Interviewer: What surface of the target does the binder cover?

Designer: A mostly helical face of a DUF4286 family protein from Ignavibacteriota, where nonpolar side chains mix with acidic and basic ones. The binder is an antibody Fv, with a heavy chain (HC) and a light chain (LC). All structures here, and all verdicts on whether binding rises, falls or holds, are computed rather than measured.

Interviewer: The target sequence is: MIRYNVSVSVPQDLVGEWESWMREKHIADVVATGKFISAQLWRVLEPESADSVQFSVEYTAENLAEYEEYRAKYAPALQADHTTIFGTRVTASRRVLSEIQQW

The starting antibody is: VH: EVQLVQSGAEVKKPGASVKVSCKASGYTFTKYMMSWVRQAPGQRLEWMGYIIRDGSMIKYNEKFTGRVTITRDTSASTAYMELSSLRSEDTAVYYCARIRPIVTDDDEDDSEYWGQGTLVTVSS VL: DIQMTQSPSSLSASVGDRVTITCRASQDVGKRLNWYQQKPGKAPKLLLYYASNLESGVPSRFSGSGSGTDYTLTISSLQPEDFATYFCQQNLGPEYTFGGGTKVEIK

A model of the two together, with the target as the first chain:
Amino acid sequence: MIRYNVSVSVPQDLVGEWESWMREKHIADVVATGKFISAQLWRVLEPESADSVQFSVEYTAENLAEYEEYRAKYAPALQADHTTIFGTRVTASRRVLSEIQQW
Amino acid sequence: EVQLVQSGAEVKKPGASVKVSCKASGYTFTKYMMSWVRQAPGQRLEWMGYIIRDGSMIKYNEKFTGRVTITRDTSASTAYMELSSLRSEDTAVYYCARIRPIVTDDDEDDSEYWGQGTLVTVSS
Amino acid sequence: DIQMTQSPSSLSASVGDRVTITCRASQDVGKRLNWYQQKPGKAPKLLLYYASNLESGVPSRFSGSGSGTDYTLTISSLQPEDFATYFCQQNLGPEYTFGGGTKVEIK
Repeated sequence: MIRYNVSVSVPQDLVGEWESWMREKHIADVVATGKFISAQLWRVLEPESADSVQFSVEYTAENLAEYEEYRAKYAPALQADHTTIFGTRVTASRRVLSEIQQW
Repeated sequence: EVQLVQSGAEVKKPGASVKVSCKASGYTFTKYMMSWVRQAPGQRLEWMGYIIRDGSMIKYNEKFTGRVTITRDTSASTAYMELSSLRSEDTAVYYCARIRPIVTDDDEDDSEYWGQGTLVTVSS
Repeated sequence: DIQMTQSPSSLSASVGDRVTITCRASQDVGKRLNWYQQKPGKAPKLLLYYASNLESGVPSRFSGSGSGTDYTLTISSLQPEDFATYFCQQNLGPEYTFGGGTKVEIK
């Protein structure tokens, strides 16, 4: 299993709009590519940030090849959708994780 | 060869429910989003909701939340839309549609297809 | 919440005319804009997606342009089969919303 993690910093005044669009549209669009088997949206409680709220969006892919196809074919257009609405005020960083073991 | 065939017209009384079916053929049913749209006489199209993949993700237009239920039977390649507590303003043609994905896979036919429509008349 | 406003609401034209229909979104939709054709008693037919891309089987006399909030459908030389109502639709979300339509009638 591969975990695609998107860590997102959202200014306080955009949290409502960002969370709504993520839950009601964007995450569904990402999953609809067929490259991820599941998604989760998490609010980061620690560490805190003074001016923004941190979120973690967790997508699970069957394997690395599915993630790599997502990145190559689908991610640019889907990231452009996010930029159209939120510009540069919402920032993101990304990690790709390989599961070693689950308990 | 893609076809979406909807159930026949219905006449209902206020307060009843209606369940419209949409049978799909000619493609991998779970690959594409199925959307429901209605059109009252002389009015613009109104999106009602969608269901994608294995049915794990469903979104409703908030105007219909609480009255609309979208389901599917993957073994029968059939989608369903049920609208409850019918009112006269729910008189409309109800469409299912296989929506073109917003990001396409160049290995598949991604064209958009619509069912023929189902007239639901709510008469007092 | 994204409202779609079409102009004009109707127009009369002759075969061979160039027809232009406009659609304005209440906010930037990032070219996530479709155009549909609908004839009486029929389901809508997708003509254009992502503002300017032709759906398969759609004649090249149909074209789309625009960005941001302002989008245009153009029919370069109107044919008898093009007398219909045309709708824009945004799919940036979170909801999908349609314009009120533009009826193209024979003069």

Numbering runs sequentially along each chain. How do they meet?

Designer: HC CDR-H2 covers target E24, A28, V31 and A32, while CDR-H3 reaches D29, Y74 and L78. The LC loops meet target W21, K25, D81, T84 and I85. Each variant is compared with the baseline, the best design so far.

Interviewer: Does LC R32→P, in CDR-L1, improve binding?

Designer: No, predicted binding is far worse. The arginine rests against target D81 and forms a salt bridge with it, whereas the variant has no reliable pose. Proline removes the charge and restricts the backbone, and either could matter.

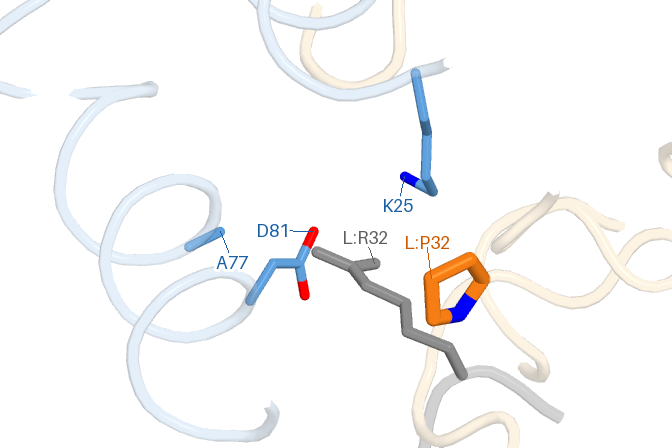
LC R32→P near target K25, A77 and D81, with the old side chain gray, the new one orange and target residues blue. Here and below, any dashes link polar atoms that lie close in one sampled model; the description keeps to bonds found in a majority of the models.

Interviewer: With LC R32→K, does binding go down?

Designer: Yes, sharply, in the prediction. Lysine keeps the positive charge that complements target D81, yet no dependable pose emerges. In this baseline, charge alone seems insufficient; arginine's reach and broader hydrogen-bonding group may help.

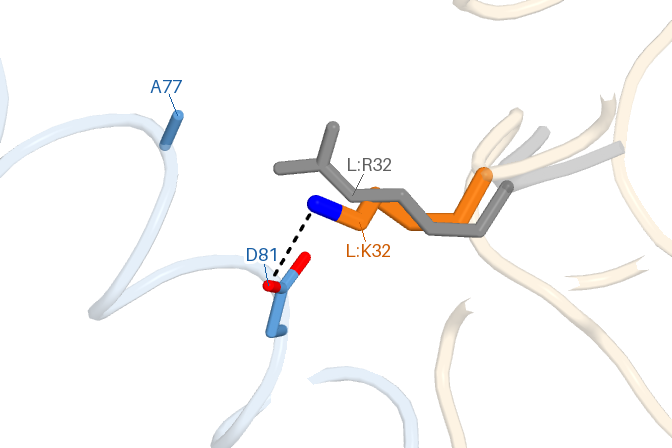
LC R32→K beside target A77 and D81.

Interviewer: Good or bad for binding: LC L92→P, in CDR-L3?

Designer: Very bad, as modelled. The leucine lies against target D81 and I85, and its backbone hydrogen-bonds to target W21. The variant cannot be placed with confidence, perhaps because proline both shortens the side chain and reshapes that backbone.

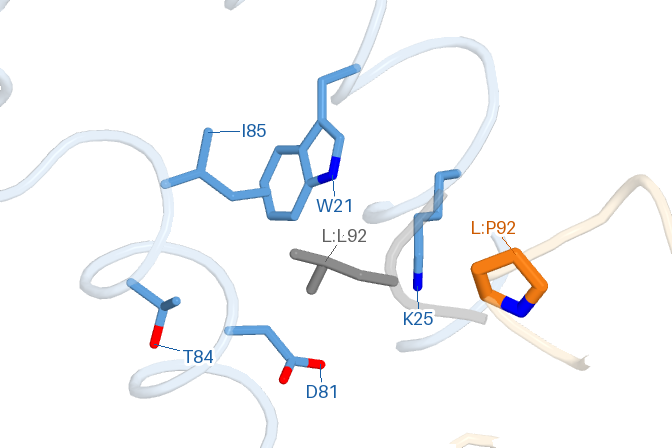
LC L92→P with target W21, K25, D81, T84 and I85.

Interviewer: Evaluate LC P94→I, in the same loop: better binder, worse or equivalent?

Designer: A better predicted binder. Proline touches only target W21, while isoleucine also reaches S20 and E24. A branched nonpolar side chain plausibly covers more of this helix. The variant becomes the baseline.

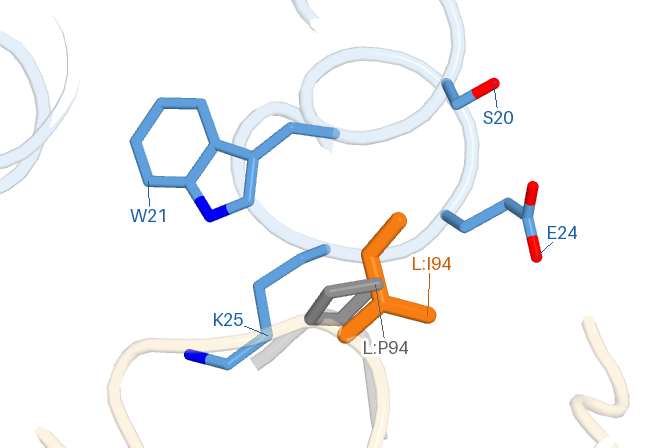
LC P94→I with target S20, W21, E24 and K25.

Interviewer: On that baseline, does LC L92→P weaken or strengthen binding?

Designer: It is predicted to weaken it greatly. The leucine now touches target T84 as well as D81 and I85, and still holds W21 through its backbone. Proline again leaves the pose uncertain, so the nearby isoleucine does not compensate.

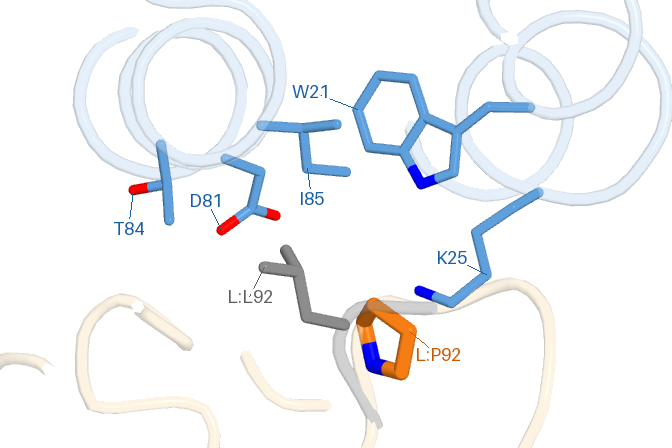
LC L92→P laid onto the earlier design's pose, with target W21, K25, D81, T84 and I85.

Interviewer: Is it correct that HC I102→T/V103→S, in CDR-H3, outperforms the baseline?

Designer: Correct, by the computation. HC I102 sits against target D29, but the threonine lies against A77 and L78 instead. Serine keeps valine's contact with target Y74. Elsewhere, HC M33 meets target A32, HC P101 meets Y74, and HC R53 hydrogen-bonds to the backbone of I37. Smaller, polar side chains may let the loop settle and draw the HC closer, though neither swap can take the credit alone. Both carry forward.

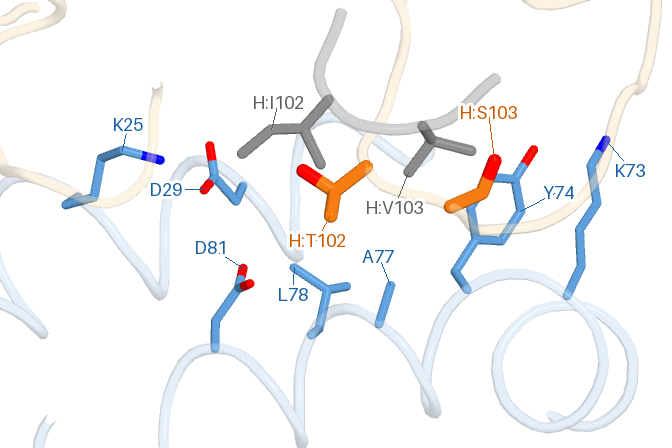
HC I102→T/V103→S with target K25, D29, K73, Y74, A77, L78 and D81.

Interviewer: Does HC I52→V, in CDR-H2, improve binding?

Designer: No, it's predicted to be roughly neutral. Isoleucine covers target A28 and A32; valine covers V31 and A32. Trading one small nonpolar partner for another seems to cost little. The baseline keeps isoleucine.

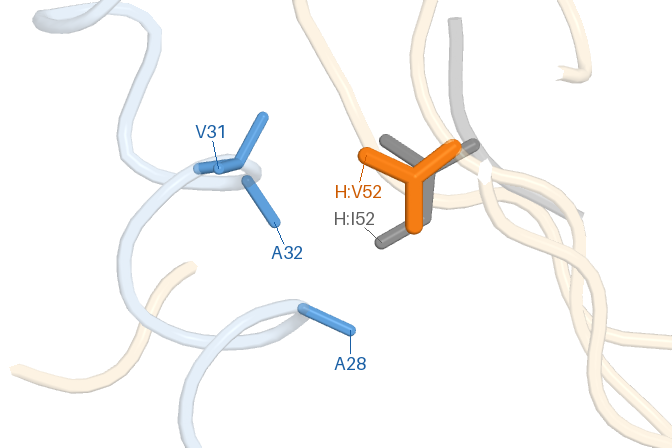
HC I52→V over target A28, V31 and A32.

Interviewer: Does binding drop with HC D110→E/LC G30→S?

Designer: Yes, the predicted drop is large. In CDR-H3, glutamate keeps aspartate's hydrogen bond and contact with target Y74 but loses the salt bridge to K73. In CDR-L1, serine hydrogen-bonds to target T84, which glycine only grazes, while LC L92 loses touch with T84. The longer acid may be misaligned, or the serine may displace the leucine; this pair cannot separate the two.

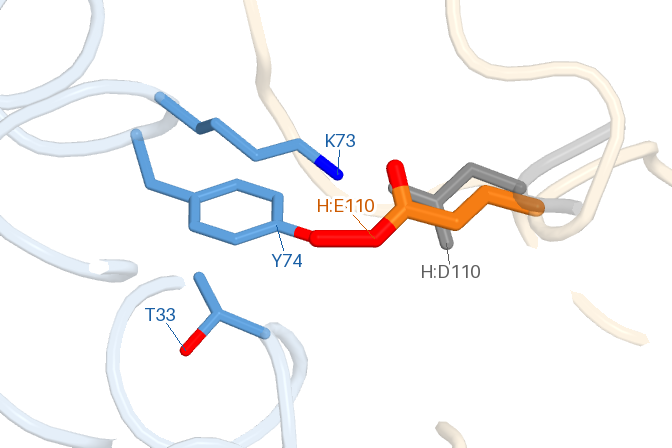
HC D110→E with target T33, K73 and Y74.

Interviewer: Is HC S103→F good or bad for binding?

Designer: Bad, according to the prediction. Phenylalanine keeps serine's contact with target Y74 and adds A77, and HC D106 gains a salt bridge to target K73. But HC M33, R53 and P101 lose their holds on target A32, I37 and Y74. The ring probably props the HC away, so local gains come at a wider cost. Serine stays.

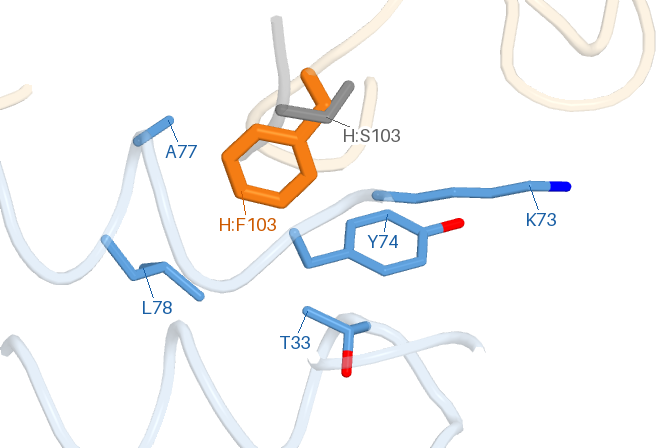
HC S103→F with target T33, K73, Y74, A77 and L78.

Interviewer: How does LC V29→Q/I94→D compare: better, worse or equivalent?

Designer: A much worse binder, as computed. In CDR-L1, valine skims target T84, and glutamine makes no lasting contact. Aspartate abandons isoleucine's patch of target S20, W21 and E24 and merely brushes D81 and T84, suggesting a shifted pose. HC R53 also loses its bond to target I37. An acid beside target E24 could be repelled, but the glutamine may share the blame.

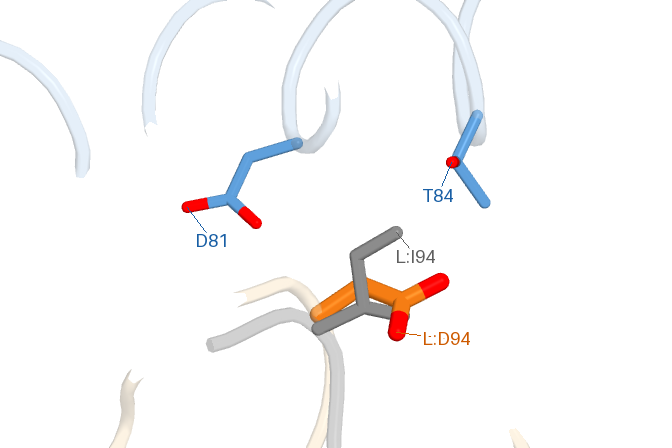
LC I94→D near target D81 and T84, with the old binder laid onto the new pose.

Interviewer: Does HC K59→R, in CDR-H2, weaken or strengthen binding?

Designer: Neither; predicted binding is steady. Lysine forms a salt bridge with target E24. Arginine still touches E24 but exchanges that bridge for a hydrogen bond to the backbone of target R23, whose positive charge is now close. The effects seem to cancel, and lysine stays.

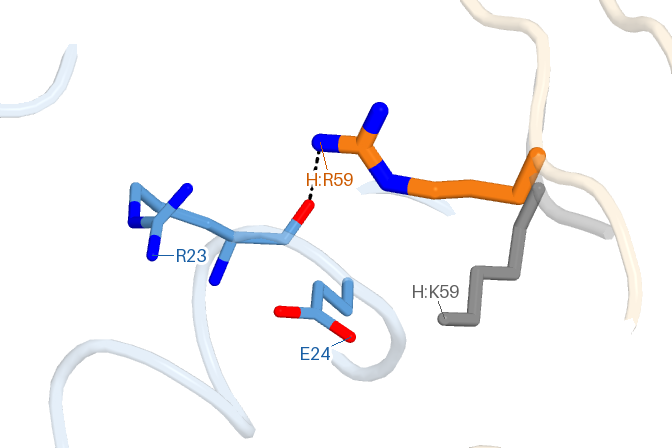
HC K59→R beside target R23 and E24.

Interviewer: Would it be correct to say LC L92→V beats the baseline?

Designer: Incorrect; it is expected to underperform. Valine preserves the backbone bond to target W21 and the contacts with D81 and I85, but no longer reaches T84. Nonpolar character appears to hold the pose, with leucine's extra length filling the site better.

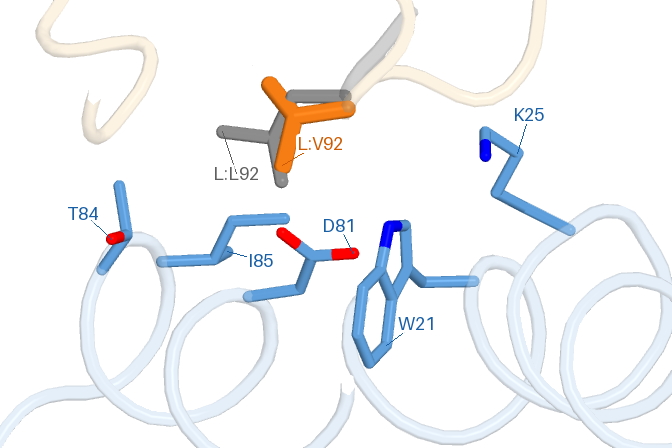
LC L92→V with target W21, K25, D81, T84 and I85.

Interviewer: Does HC T104→G/LC R32→K improve binding?

Designer: No, it comes out about level in the prediction. Glycine, like threonine, hardly meets target K73 and A77, though neighboring HC S103 gains a hydrogen bond to the K73 backbone. In this baseline LC R32 bridges both target D29 and D81, near the like-charged K25, and lysine does the same.

Interviewer: Yet that lysine swap fares badly in the starting design.

Designer: Its effect seems to depend on context. The improved baseline may tolerate it, or the glycine may offset a loss. Neither swap is kept.

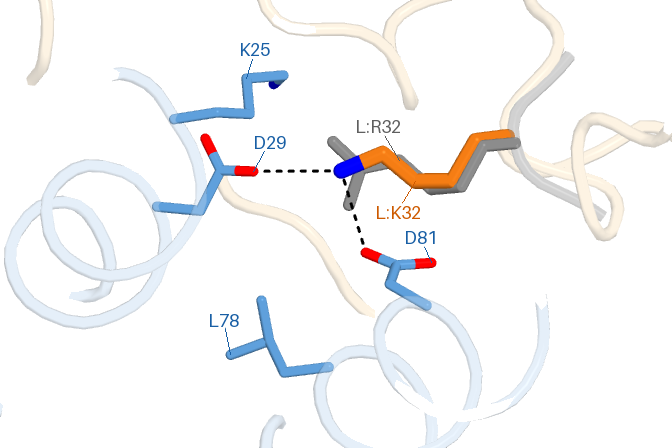
LC R32→K with target K25, D29, L78 and D81.

Interviewer: After LC L92→N, does binding fall?

Designer: Yes, steeply, as modelled. Leucine's contacts with target W21, D81, T84 and I85 give way to an unresolved pose. Asparagine is close in size but polar, which suggests that the spot beside I85 needs a hydrophobic side chain.

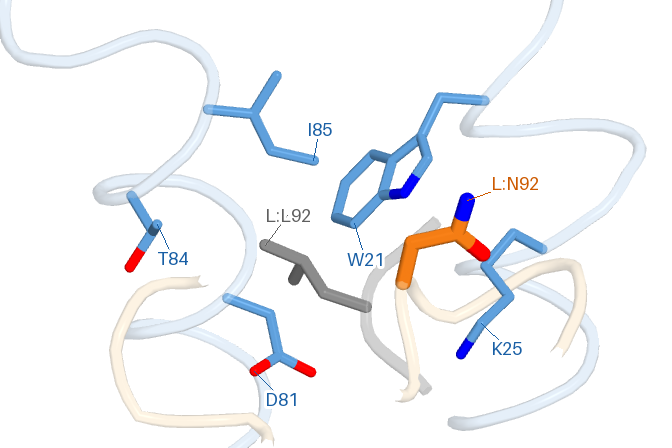
LC L92→N laid onto the earlier design's pose, with target W21, K25, D81, T84 and I85.

Interviewer: Good or bad: HC S103→K/LC R32→L?

Designer: Very bad for predicted binding. The baseline has serine against target Y74 and arginine bridging D29 and D81; the variant has no trustworthy pose. Leucine cannot pair with those acids, and lysine brings bulk and positive charge near target K73. Either might be responsible.

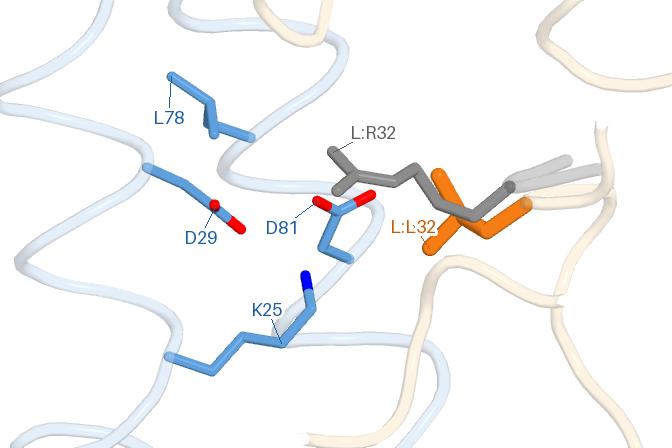
LC R32→L with target K25, D29, L78 and D81.

Interviewer: Evaluate LC V29→H: better, worse or equivalent?

Designer: A far worse predicted binder. Valine has only a glancing contact with target T84, yet histidine leaves no convincing pose. The contacts don't explain this. The valine may support CDR-L1 from within, which would also fit the poor showing of the pair containing glutamine here.

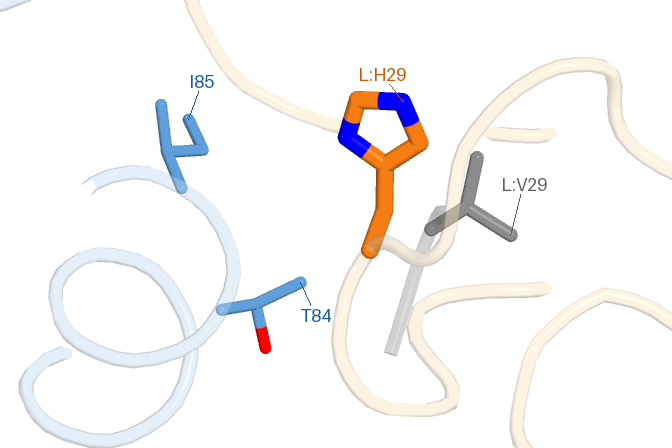
LC V29→H laid onto the earlier design's pose, near target T84 and I85.

Interviewer: Does HC T102→Y/LC R32→W strengthen or weaken binding?

Designer: It weakens predicted binding greatly. Threonine touches target A77 and L78; tyrosine touches D29, L78 and D81 and hydrogen-bonds to K25. Tryptophan leans against target A77 and D81 but cannot replace arginine's salt bridges. HC D105 also loses target K73, and LC Y50 loses A77. Crowding by the rings and the lost charge are both plausible causes.

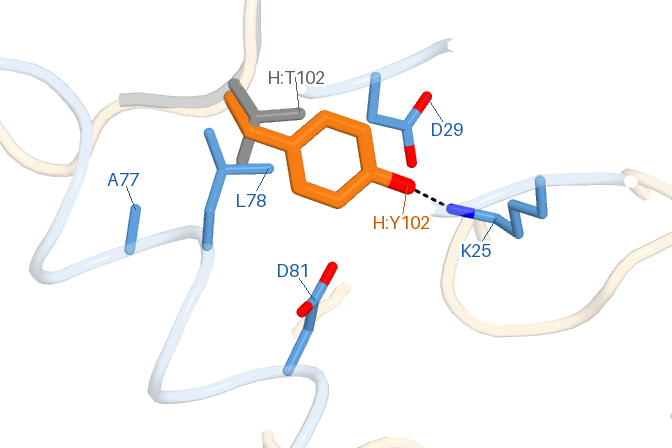
HC T102→Y with target K25, D29, A77, L78 and D81.

Interviewer: Is it correct that LC G93→F, in CDR-L3, outperforms the baseline?

Designer: Correct, in the prediction. Glycine scarcely reaches target K25, whereas phenylalanine settles against I85. LC I94 gives up target S20 and W21 but keeps E24, and HC D107 no longer sits near the like-charged target E69. Covering the hydrophobic I85 probably outweighs the lost contacts. This swap is kept.

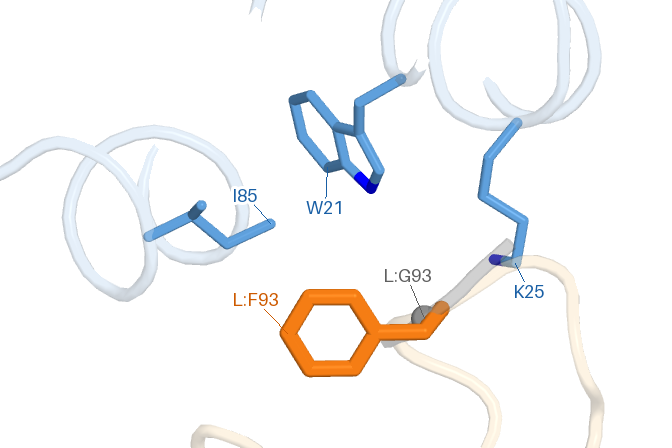
LC G93→F with target W21, K25 and I85.

Interviewer: Which design is best overall?

Designer: The one carrying HC I102→T/V103→S and LC G93→F/P94→I. It is predicted to bind far better than the start, with a confidently modelled interface.

Its sequence is: VH: EVQLVQSGAEVKKPGASVKVSCKASGYTFTKYMMSWVRQAPGQRLEWMGYIIRDGSMIKYNEKFTGRVTITRDTSASTAYMELSSLRSEDTAVYYCARIRPTSTDDDEDDSEYWGQGTLVTVSS VL: DIQMTQSPSSLSASVGDRVTITCRASQDVGKRLNWYQQKPGKAPKLLLYYASNLESGVPSRFSGSGSGTDYTLTISSLQPEDFATYFCQQNLFIEYTFGGGTKVEIK

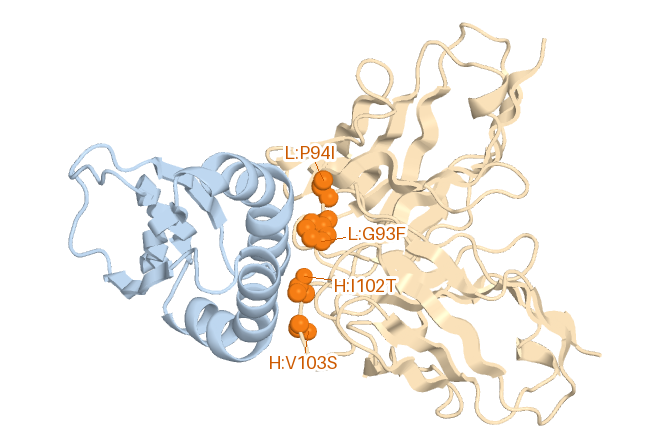
The whole final complex, with the target pale blue, the binder pale orange and side chains that differ from the start as orange spheres.

Interviewer: So what does this target want from a binder?

Designer: The predictions favor a hydrophobic CDR-L3: leucine at LC 92 against target D81, T84 and I85, phenylalanine at LC 93 over I85, and isoleucine at LC 94 beside E24. They favor a positive charge at LC 32 for target D29 and D81, with arginine more dependable than lysine.

In CDR-H3, they favor small polar residues at HC 102 and 103 against target Y74, A77 and L78, with HC D110 pairing with K73 and hydrogen-bonding to Y74. That arrangement comes with HC M33 touching target A32 and HC R53 holding the I37 backbone. CDR-H2 is more forgiving, accepting isoleucine or valine at HC 52 and lysine or arginine at HC 59.

They argue against proline, asparagine or valine at LC 92, an uncharged LC 32, larger polar residues at LC 29, and bulk at HC 103. An acid at LC 94, tyrosine at HC 102, glutamate at HC 110 and serine at LC 30 are also suspect, though each appears only alongside another swap.